Reshaping a minibinder against an Asgard hydrolase

The starting design is a 63-residue helical minibinder that rests its first and third helices against the target, an MBL fold metallo-hydrolase from the Asgard group. Every structure and effect on binding described here comes from computer prediction, with no laboratory test behind it.

The target sequence: MLLEVIPGSGFCSNCFILHNKEDARVLIIDLGLPGSQTNFVLKTALEKIAETKTEKLAIEVFLTHCHIDHILGADNLQGFSQVKFSASPLAAKHINARDNVTLLSMARSSTKITYSIHQTYKDGTLISFPNTELEVIHAPGHTDGSAVIYDRRSRTLFAGDVVFAQGASGRVDLPTGNRKVLLNSLGKLAKLKIDHLYPGHGIALHQNVRENILAAKSMLESY

The starting binder: GSEYFQVLQLLDTFDPELWARGRRRLDEIAARGVEPEDEENYRILEKMARNDDEQARRMRRRR

The two are predicted to dock like this:
Amino acid sequence: MLLEVIPGSGFCSNCFILHNKEDARVLIIDLGLPGSQTNFVLKTALEKIAETKTEKLAIEVFLTHCHIDHILGADNLQGFSQVKFSASPLAAKHINARDNVTLLSMARSSTKITYSIHQTYKDGTLISFPNTELEVIHAPGHTDGSAVIYDRRSRTLFAGDVVFAQGASGRVDLPTGNRKVLLNSLGKLAKLKIDHLYPGHGIALHQNVRENILAAKSMLESY
Amino acid sequence: GSEYFQVLQLLDTFDPELWARGRRRLDEIAARGVEPEDEENYRILEKMARNDDEQARRMRRRR
């Protein structure tokens, strides 16, 4: 499995592209914001991957949670004919309703979510790729629909805004945020064997990931 | 973008200067008066800013 890391900046989330040499399947994790440098780099990376394939890309976009800084950058997918969107059931509910758990009403009134989620994943669902399986793990607390992607084979976690590097976690004071629920989610993730952490914002971590998650949990307990 | 989105972007940071700019803009919104259609967003941002202030104050006392 091949990974392209598309760094966010400021409020814009990181994005990730999972792809492989065996077929034209692509999994994108989060979309960032439209018109951002992140959005431009994501589109360029997809175009480069497409150039290596004899078939059209089969793109799935998995959204880690419903906040606008992770979900709005879908304009970078114009020109691709096979695109579907997935999330946890609760993230999908908020995105499809365009409700303010997404924080959409803070954006300009002309800003729209231009897609709907038709594929939802329950906790523990496996997404198969050649030579690996990706587990969807529900990890609520930052939002009620927050979910992460875990690759057991590479020991890699795509954490959205559940946990960051430097002992930080997602905040719990936005709509549907819950401190006790996030503490439980952090405890659950700390039990996984993780060598590589790719959060929704900031830098990746390639060592001491369990210690980092436990530090985030301890800091959140002190709030 | 809207001024509420700009405040959200400024407050969602580890940079104390950007955060301070966000705090000031939120205070300016409050001084002008919050329109009824914006009350929910104002409350969300005010809660963020207030919780950040309380966390920073707690960390100073623990030194």

On the binder's first helix, Phe5, Leu8, Gln9 and Asp12 gather around the target's Phe11. On its third helix, Asn41, Ile44 and Leu45 meet the target's Met106, while Met48 and Asp52 engage the target's Arg171 and Gln55 reaches its Tyr223. Each variant is built on the running best, initially this design.

Is the Phe5 to Tyr variant predicted to bind more tightly than the running best? No, less tightly. Phe5 nestles among the target's Phe11, Leu33, Ile68 and Ala107, and its backbone hydrogen bonds to that of the target's Met106. Tyrosine touches only Ile68 and Met106, and the backbone bond disappears. Its added hydroxyl probably suits these greasy surroundings poorly, so Phe5 stays.

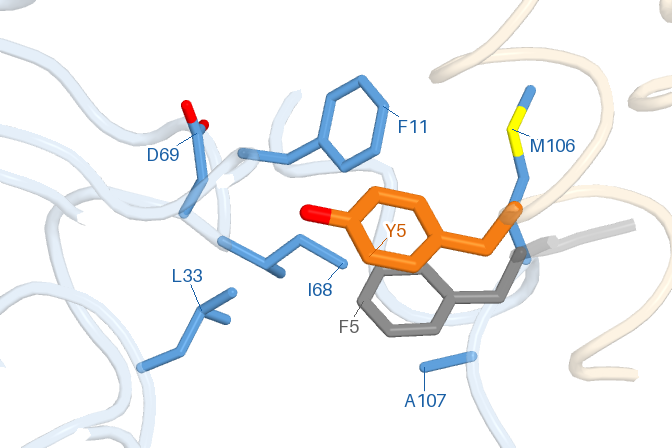
Phe5 to Tyr near the target's Phe11, Leu33, Ile68 and Met106, with the old side chain gray, the new one orange and target residues blue. Throughout, dashed lines are the polar contacts of just the one model drawn; only those that persist from model to model count as bonds in the text.

Does Ile44 to Met make the binder stickier in the prediction? No, less sticky. Isoleucine sits against the target's Met106 and Pro175. Methionine reaches the target's Leu103 and Leu174 as well, but the binder's Asn41 loses its hydrogen bond to the target's Asn100. A compact, branched side chain may seat this stretch of helix better than a long, flexible one.

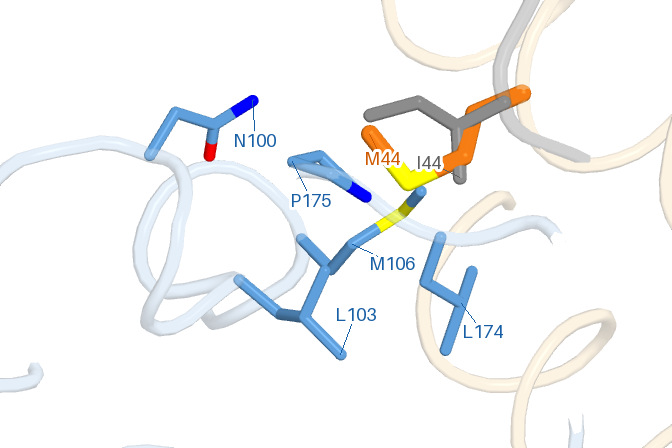
Ile44 to Met among the target's Leu103, Met106, Leu174 and Pro175.

Is the Gln55 to Met variant expected to retain, exceed or fall short of the running best's binding? It exceeds it, and becomes the running best. Methionine gives up glutamine's hydrogen bond to the target's Tyr223 but still lies against that residue. Elsewhere, the binder's Leu11 backbone and Asp12 pick up polar links to the target's Arg171. A nonpolar side chain may be more comfortable beside the aromatic ring, since an exposed hydrogen bond must compete with water.

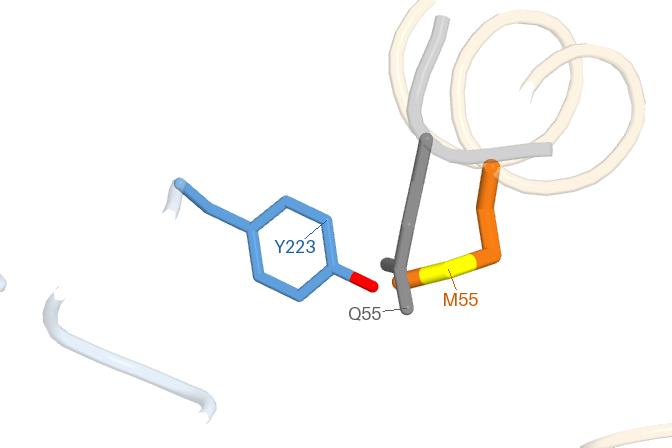
Gln55 to Met beside the target's Tyr223.

With Asp12 to Gly and Asp52 to Asn, is tighter binding predicted? Yes, tighter, and both swaps join Met55 in the running best. Each aspartate had a salt bridge to the target's Arg171. Asn52 holds it with a neutral hydrogen bond instead, while Gly12 only grazes the target's Phe11. The binder's Thr13 and Phe14 now settle against the target's Gly10 and His201, respectively. Glycine's flexibility may let that loop move in, though neither swap can be credited alone.

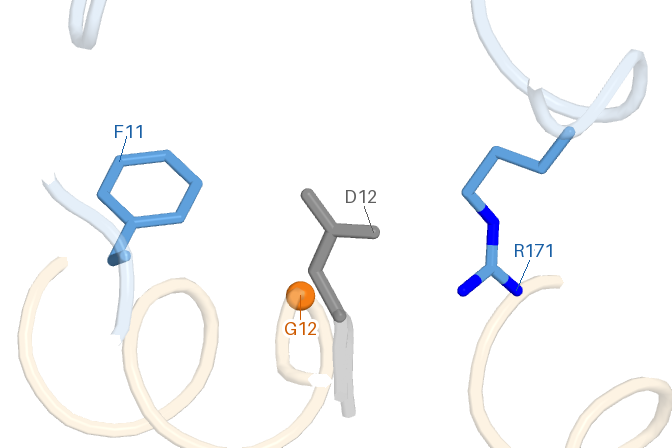
Asp12 to Gly, with the target's Phe11 and Arg171.

Should Arg58 to Tyr make the binder stickier? No, it is predicted to be about equally sticky. Arginine leans on the target's Tyr223, whereas tyrosine lies against the target's Met219 and Ser222. This looks like an even trade of contacts at the edge of the site, and Arg58 stays.

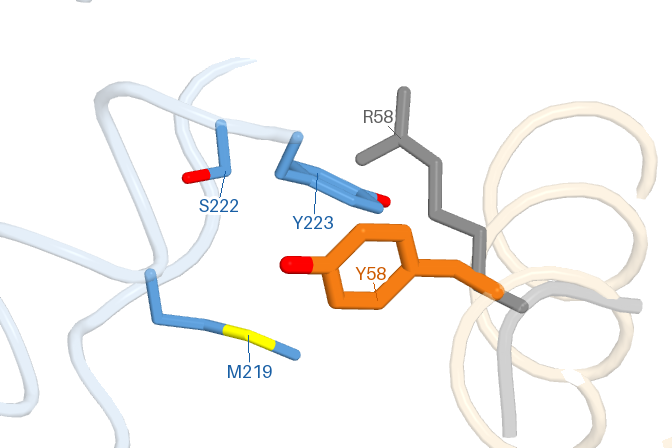
Arg58 to Tyr near the target's Met219, Ser222 and Tyr223.

How does predicted binding compare after Leu8 to Phe and Arg58 to Val? It falls far short of the running best. Phe8 touches the same target residues as leucine, namely Phe11, Leu103 and Met106. Val58 makes no lasting contact, and the binder's Thr13 leaves the target's Gly10. The bulky ring may crowd the interface, but valine, which favors helices less than arginine does, could share the blame.

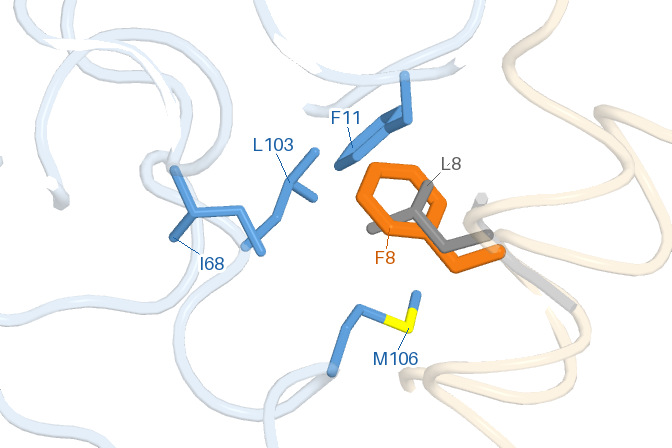
Leu8 to Phe among the target's Phe11, Ile68, Leu103 and Met106.

Does the variant with Leu8 to Met and Lys47 to Gln bind more tightly in the model? No, far less tightly. Met8 keeps leucine's partners, but Gln47 hardly reaches the target's Asp173, which lysine rested against, and the binder's Asn51 also stops packing there. Losing a positive charge beside an aspartate is a plausible cost, though this pair alone cannot separate the swaps.

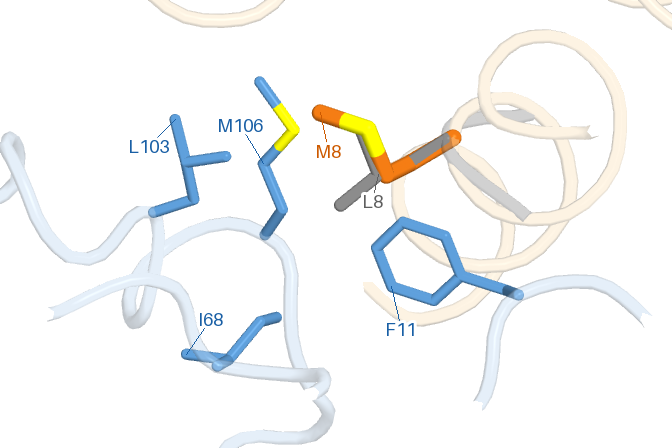
Leu8 to Met, with the target's Phe11, Ile68, Leu103 and Met106.

Are Glu40 to Gln and Arg58 to Asn predicted to make the binder stickier? No, about equally sticky, and neither is kept. Gln40 sits against the target's Asn100, which glutamate only brushed, while Asn58 lets go of the target's Tyr223. Either both contacts matter little or their effects cancel.

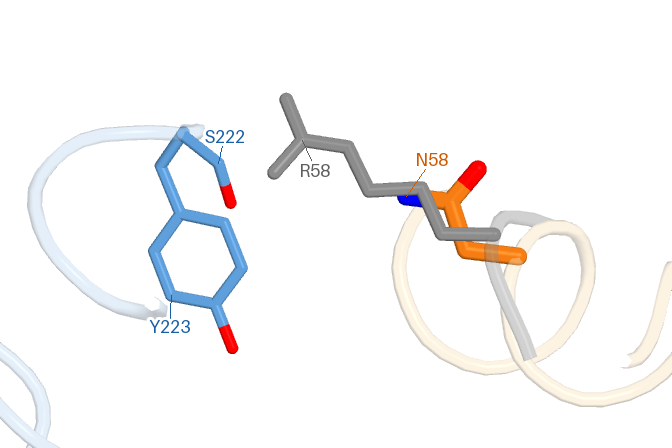
Arg58 to Asn near the target's Ser222 and Tyr223.

With Phe5 to Arg and Glu40 to Pro, is the computed binding retained, exceeded or reduced? It is greatly reduced. Arg5 keeps the backbone bond to the target's Met106 but trades the target's Ile68 and Ala107 for Leu33, and Pro40 has no stable partner. The binder also loses its contacts with the target's Gly10 and His201, and Asn41's bond to the target's Asn100. A charge in a greasy patch and a proline in a helix are both plausible culprits.

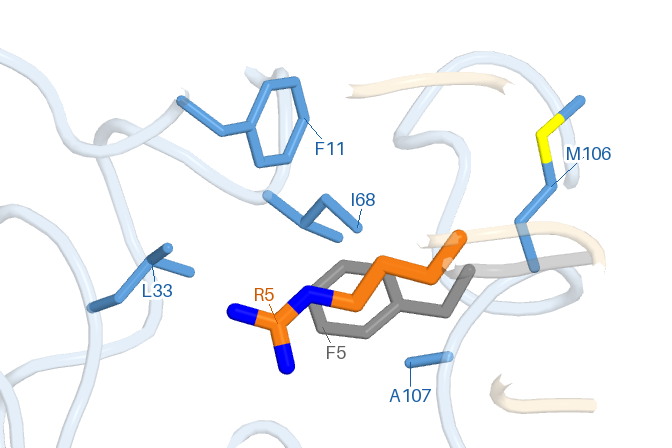
Phe5 to Arg among the target's Phe11, Leu33, Ile68, Met106 and Ala107.

Is the Glu40 to Asp variant expected to bind more tightly than the running best? No, about as tightly. Glutamate barely meets the target's Asn100, and the shorter aspartate makes no consistent contact. There seems to be little to lose here, and Glu40 remains.

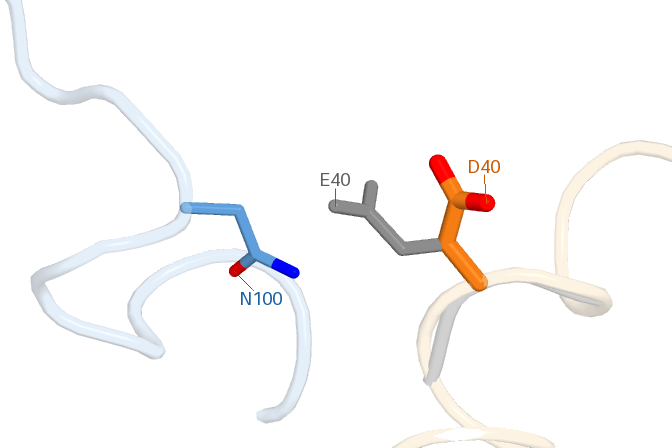
Glu40 to Asp near the target's Asn100.

Do Ser2 to Gln and Tyr4 to Phe add predicted stickiness? No, the binder is about equally sticky. Serine rests on the target's Arg108, while glutamine skims the target's Ser109 and Ser110. The binder's position 4 only grazes the target's Met106, with or without its hydroxyl. Both positions appear peripheral, and neither swap is carried forward.

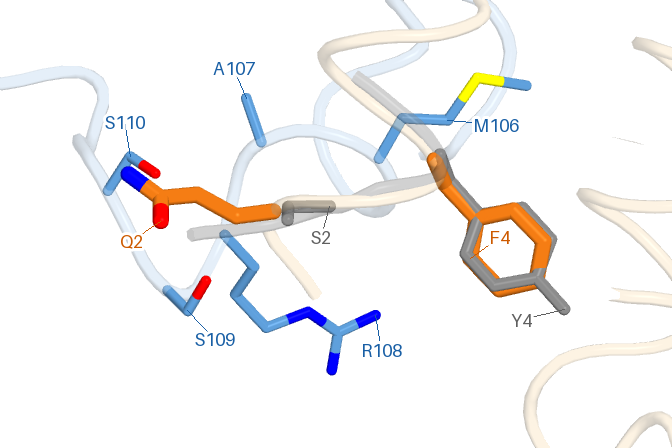
Ser2 to Gln and Tyr4 to Phe beside the target's stretch from Met106 to Ser110.

Where do Glu40 to Pro and Asn41 to Lys leave predicted binding? Short of the running best. Asn41 hydrogen bonds to the target's Asn100 and to both the side chain and backbone of its Ser105. Lysine loses all of these and keeps only the packing against the target's Met106, while Pro40 holds nothing. A short amide can both donate and accept hydrogen bonds, which probably suits this spot, although the proline may also contribute to the drop.

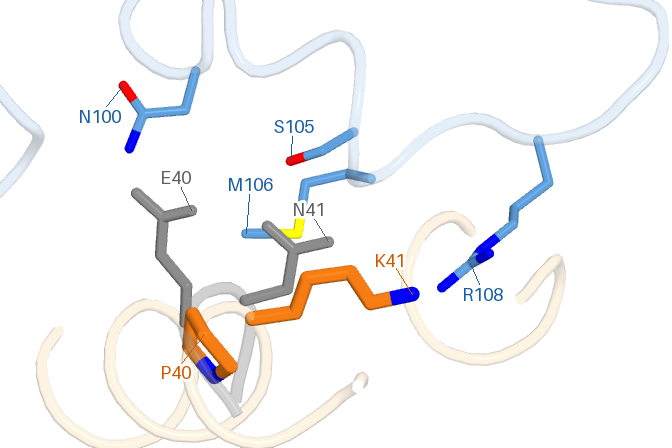
Glu40 to Pro and Asn41 to Lys, with the target's Asn100, Ser105, Met106 and Arg108.

Is the variant with Asn52 to Leu and Asp53 to Glu modelled to bind more tightly? No, less tightly. Leucine lies against the target's Arg171 but cannot make asparagine's hydrogen bond to it. The binder's position 53 has no regular target contact in either form, so the lost bond is the likelier cause, though it is not isolated.

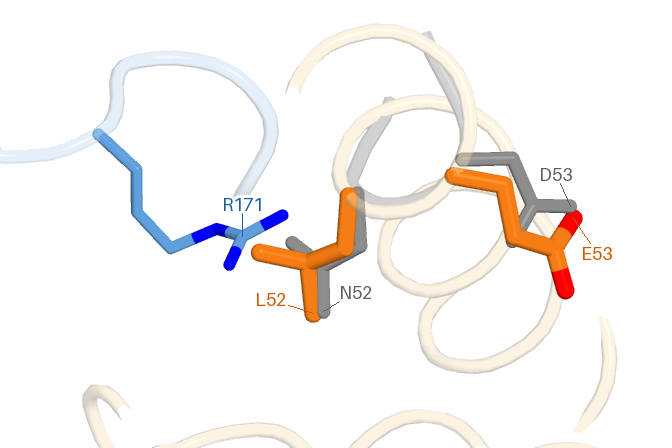
Asn52 to Leu and Asp53 to Glu, with the target's Arg171.

Does Leu8 to Met on its own make the binder stickier, as predicted? No, less sticky. Methionine still meets the target's Phe11, Leu103 and Met106, and the binder's Thr13 slips off the target's Gly10. The contacts explain little, but leucine's branched shape may fit best. The predicted loss was larger with Lys47 to Gln included, suggesting that swap has its own cost.

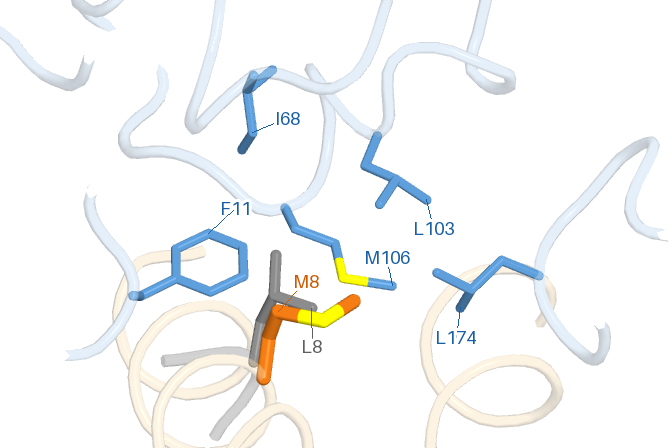
Leu8 to Met among the target's Phe11, Ile68, Leu103, Met106 and Leu174.

Would Ser2 to Gly with Leu45 to Phe retain, exceed or fall short of the running best's predicted binding? It falls far short. Gly2 nearly loses the target's Arg108, Phe45 touches the target's Met106 as leucine did, and the binder's Asn51 no longer packs against the target's Asp173. These modest changes do not account for so large a drop. The ring may be too bulky, or glycine may loosen the start of the chain.

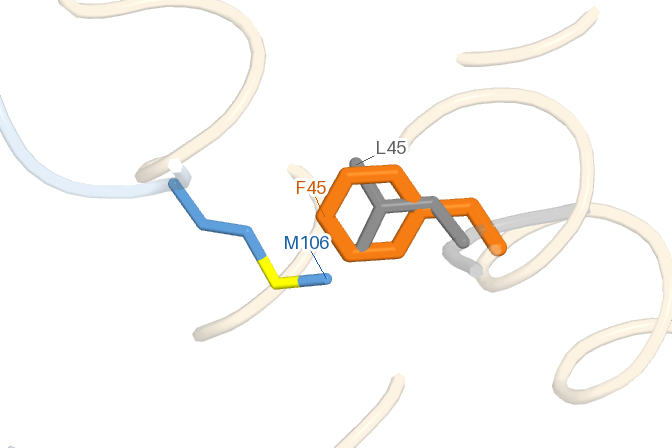
Leu45 to Phe beside the target's Met106.

Is tighter binding predicted for the Met55 to Ile variant? No, it is about as tight, and Met55 stays. Isoleucine makes only glancing contact with the target's Tyr223, where methionine packs properly. This suggests that being nonpolar matters more here than close contact with the ring.

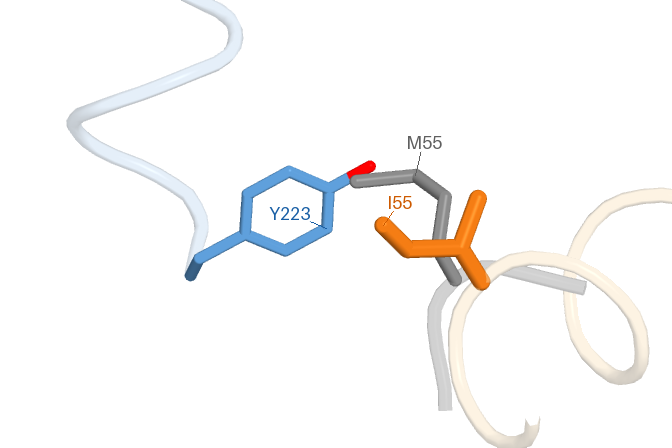
Met55 to Ile beside the target's Tyr223.

Is Ile44 to Ala expected to make the binder stickier? No, far less sticky. In the running best, isoleucine fills the space between the target's Leu103, Met106 and Pro175, whereas alanine scarcely reaches Met106. As with methionine here, the binder's Asn41 loses its bond to the target's Asn100, although Glu40 now gains one. The small side chain probably leaves a hydrophobic gap.

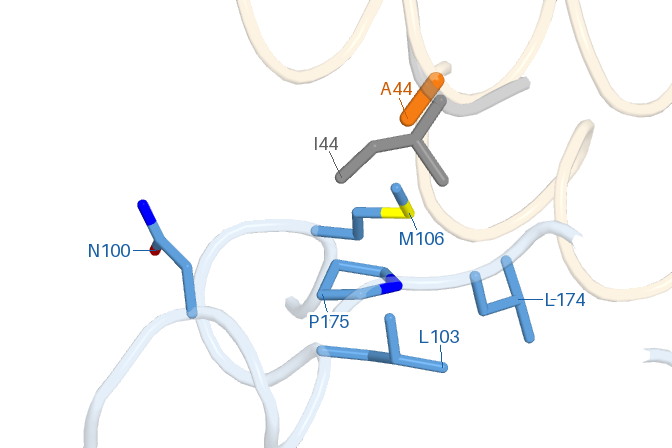
Ile44 to Ala among the target's Asn100, Leu103, Met106, Leu174 and Pro175.

The best design overall carries Asp12 to Gly, Asp52 to Asn and Gln55 to Met. It is predicted to bind far better than the starting design, with a confidently modelled interface.

Its sequence: GSEYFQVLQLLGTFDPELWARGRRRLDEIAARGVEPEDEENYRILEKMARNNDEMARRMRRRR

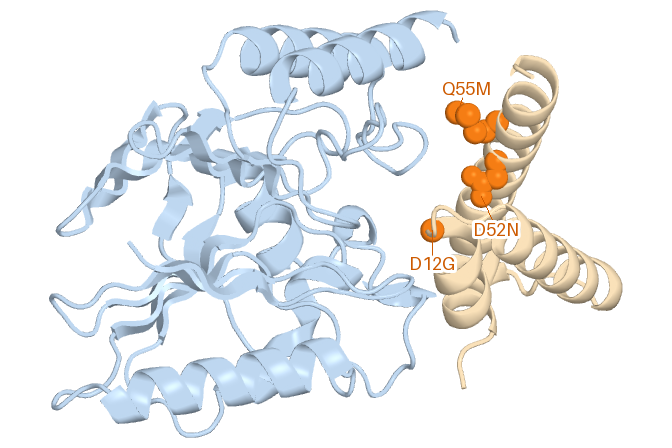
The final complex, with the target pale blue, the binder pale orange and side chains that differ from the start as orange spheres.

The predictions favor a closely fitted hydrophobic center around the target's Phe11, Ile68, Leu103, Met106 and Pro175. The binder supplies it with Phe5, Leu8 and Ile44, each preferred to an alternative tried alone, and with Leu45. Polar or charged groups at position 5, and changes of size or shape at the others, are best avoided.

Around that center, the predictions favor specific polar partners, though the evidence comes from paired swaps: Asn41 for the target's Asn100 and Ser105, Lys47 beside its Asp173, and Asn52 for its Arg171. The binder's Met48 and Asn51 also hold the target's Arg171 and Asp173, respectively, but were never varied. Gly12 with Asn52 is favored over the original aspartates, with the binder's Thr13 and Phe14 lying against the target, and position 55 does best with a nonpolar side chain near the target's Tyr223. Binder positions 2, 4, 40 and 58 accept some swaps without predicted gain, but Gly2, Pro40 and Val58 appear only in variants with weaker predicted binding and deserve caution.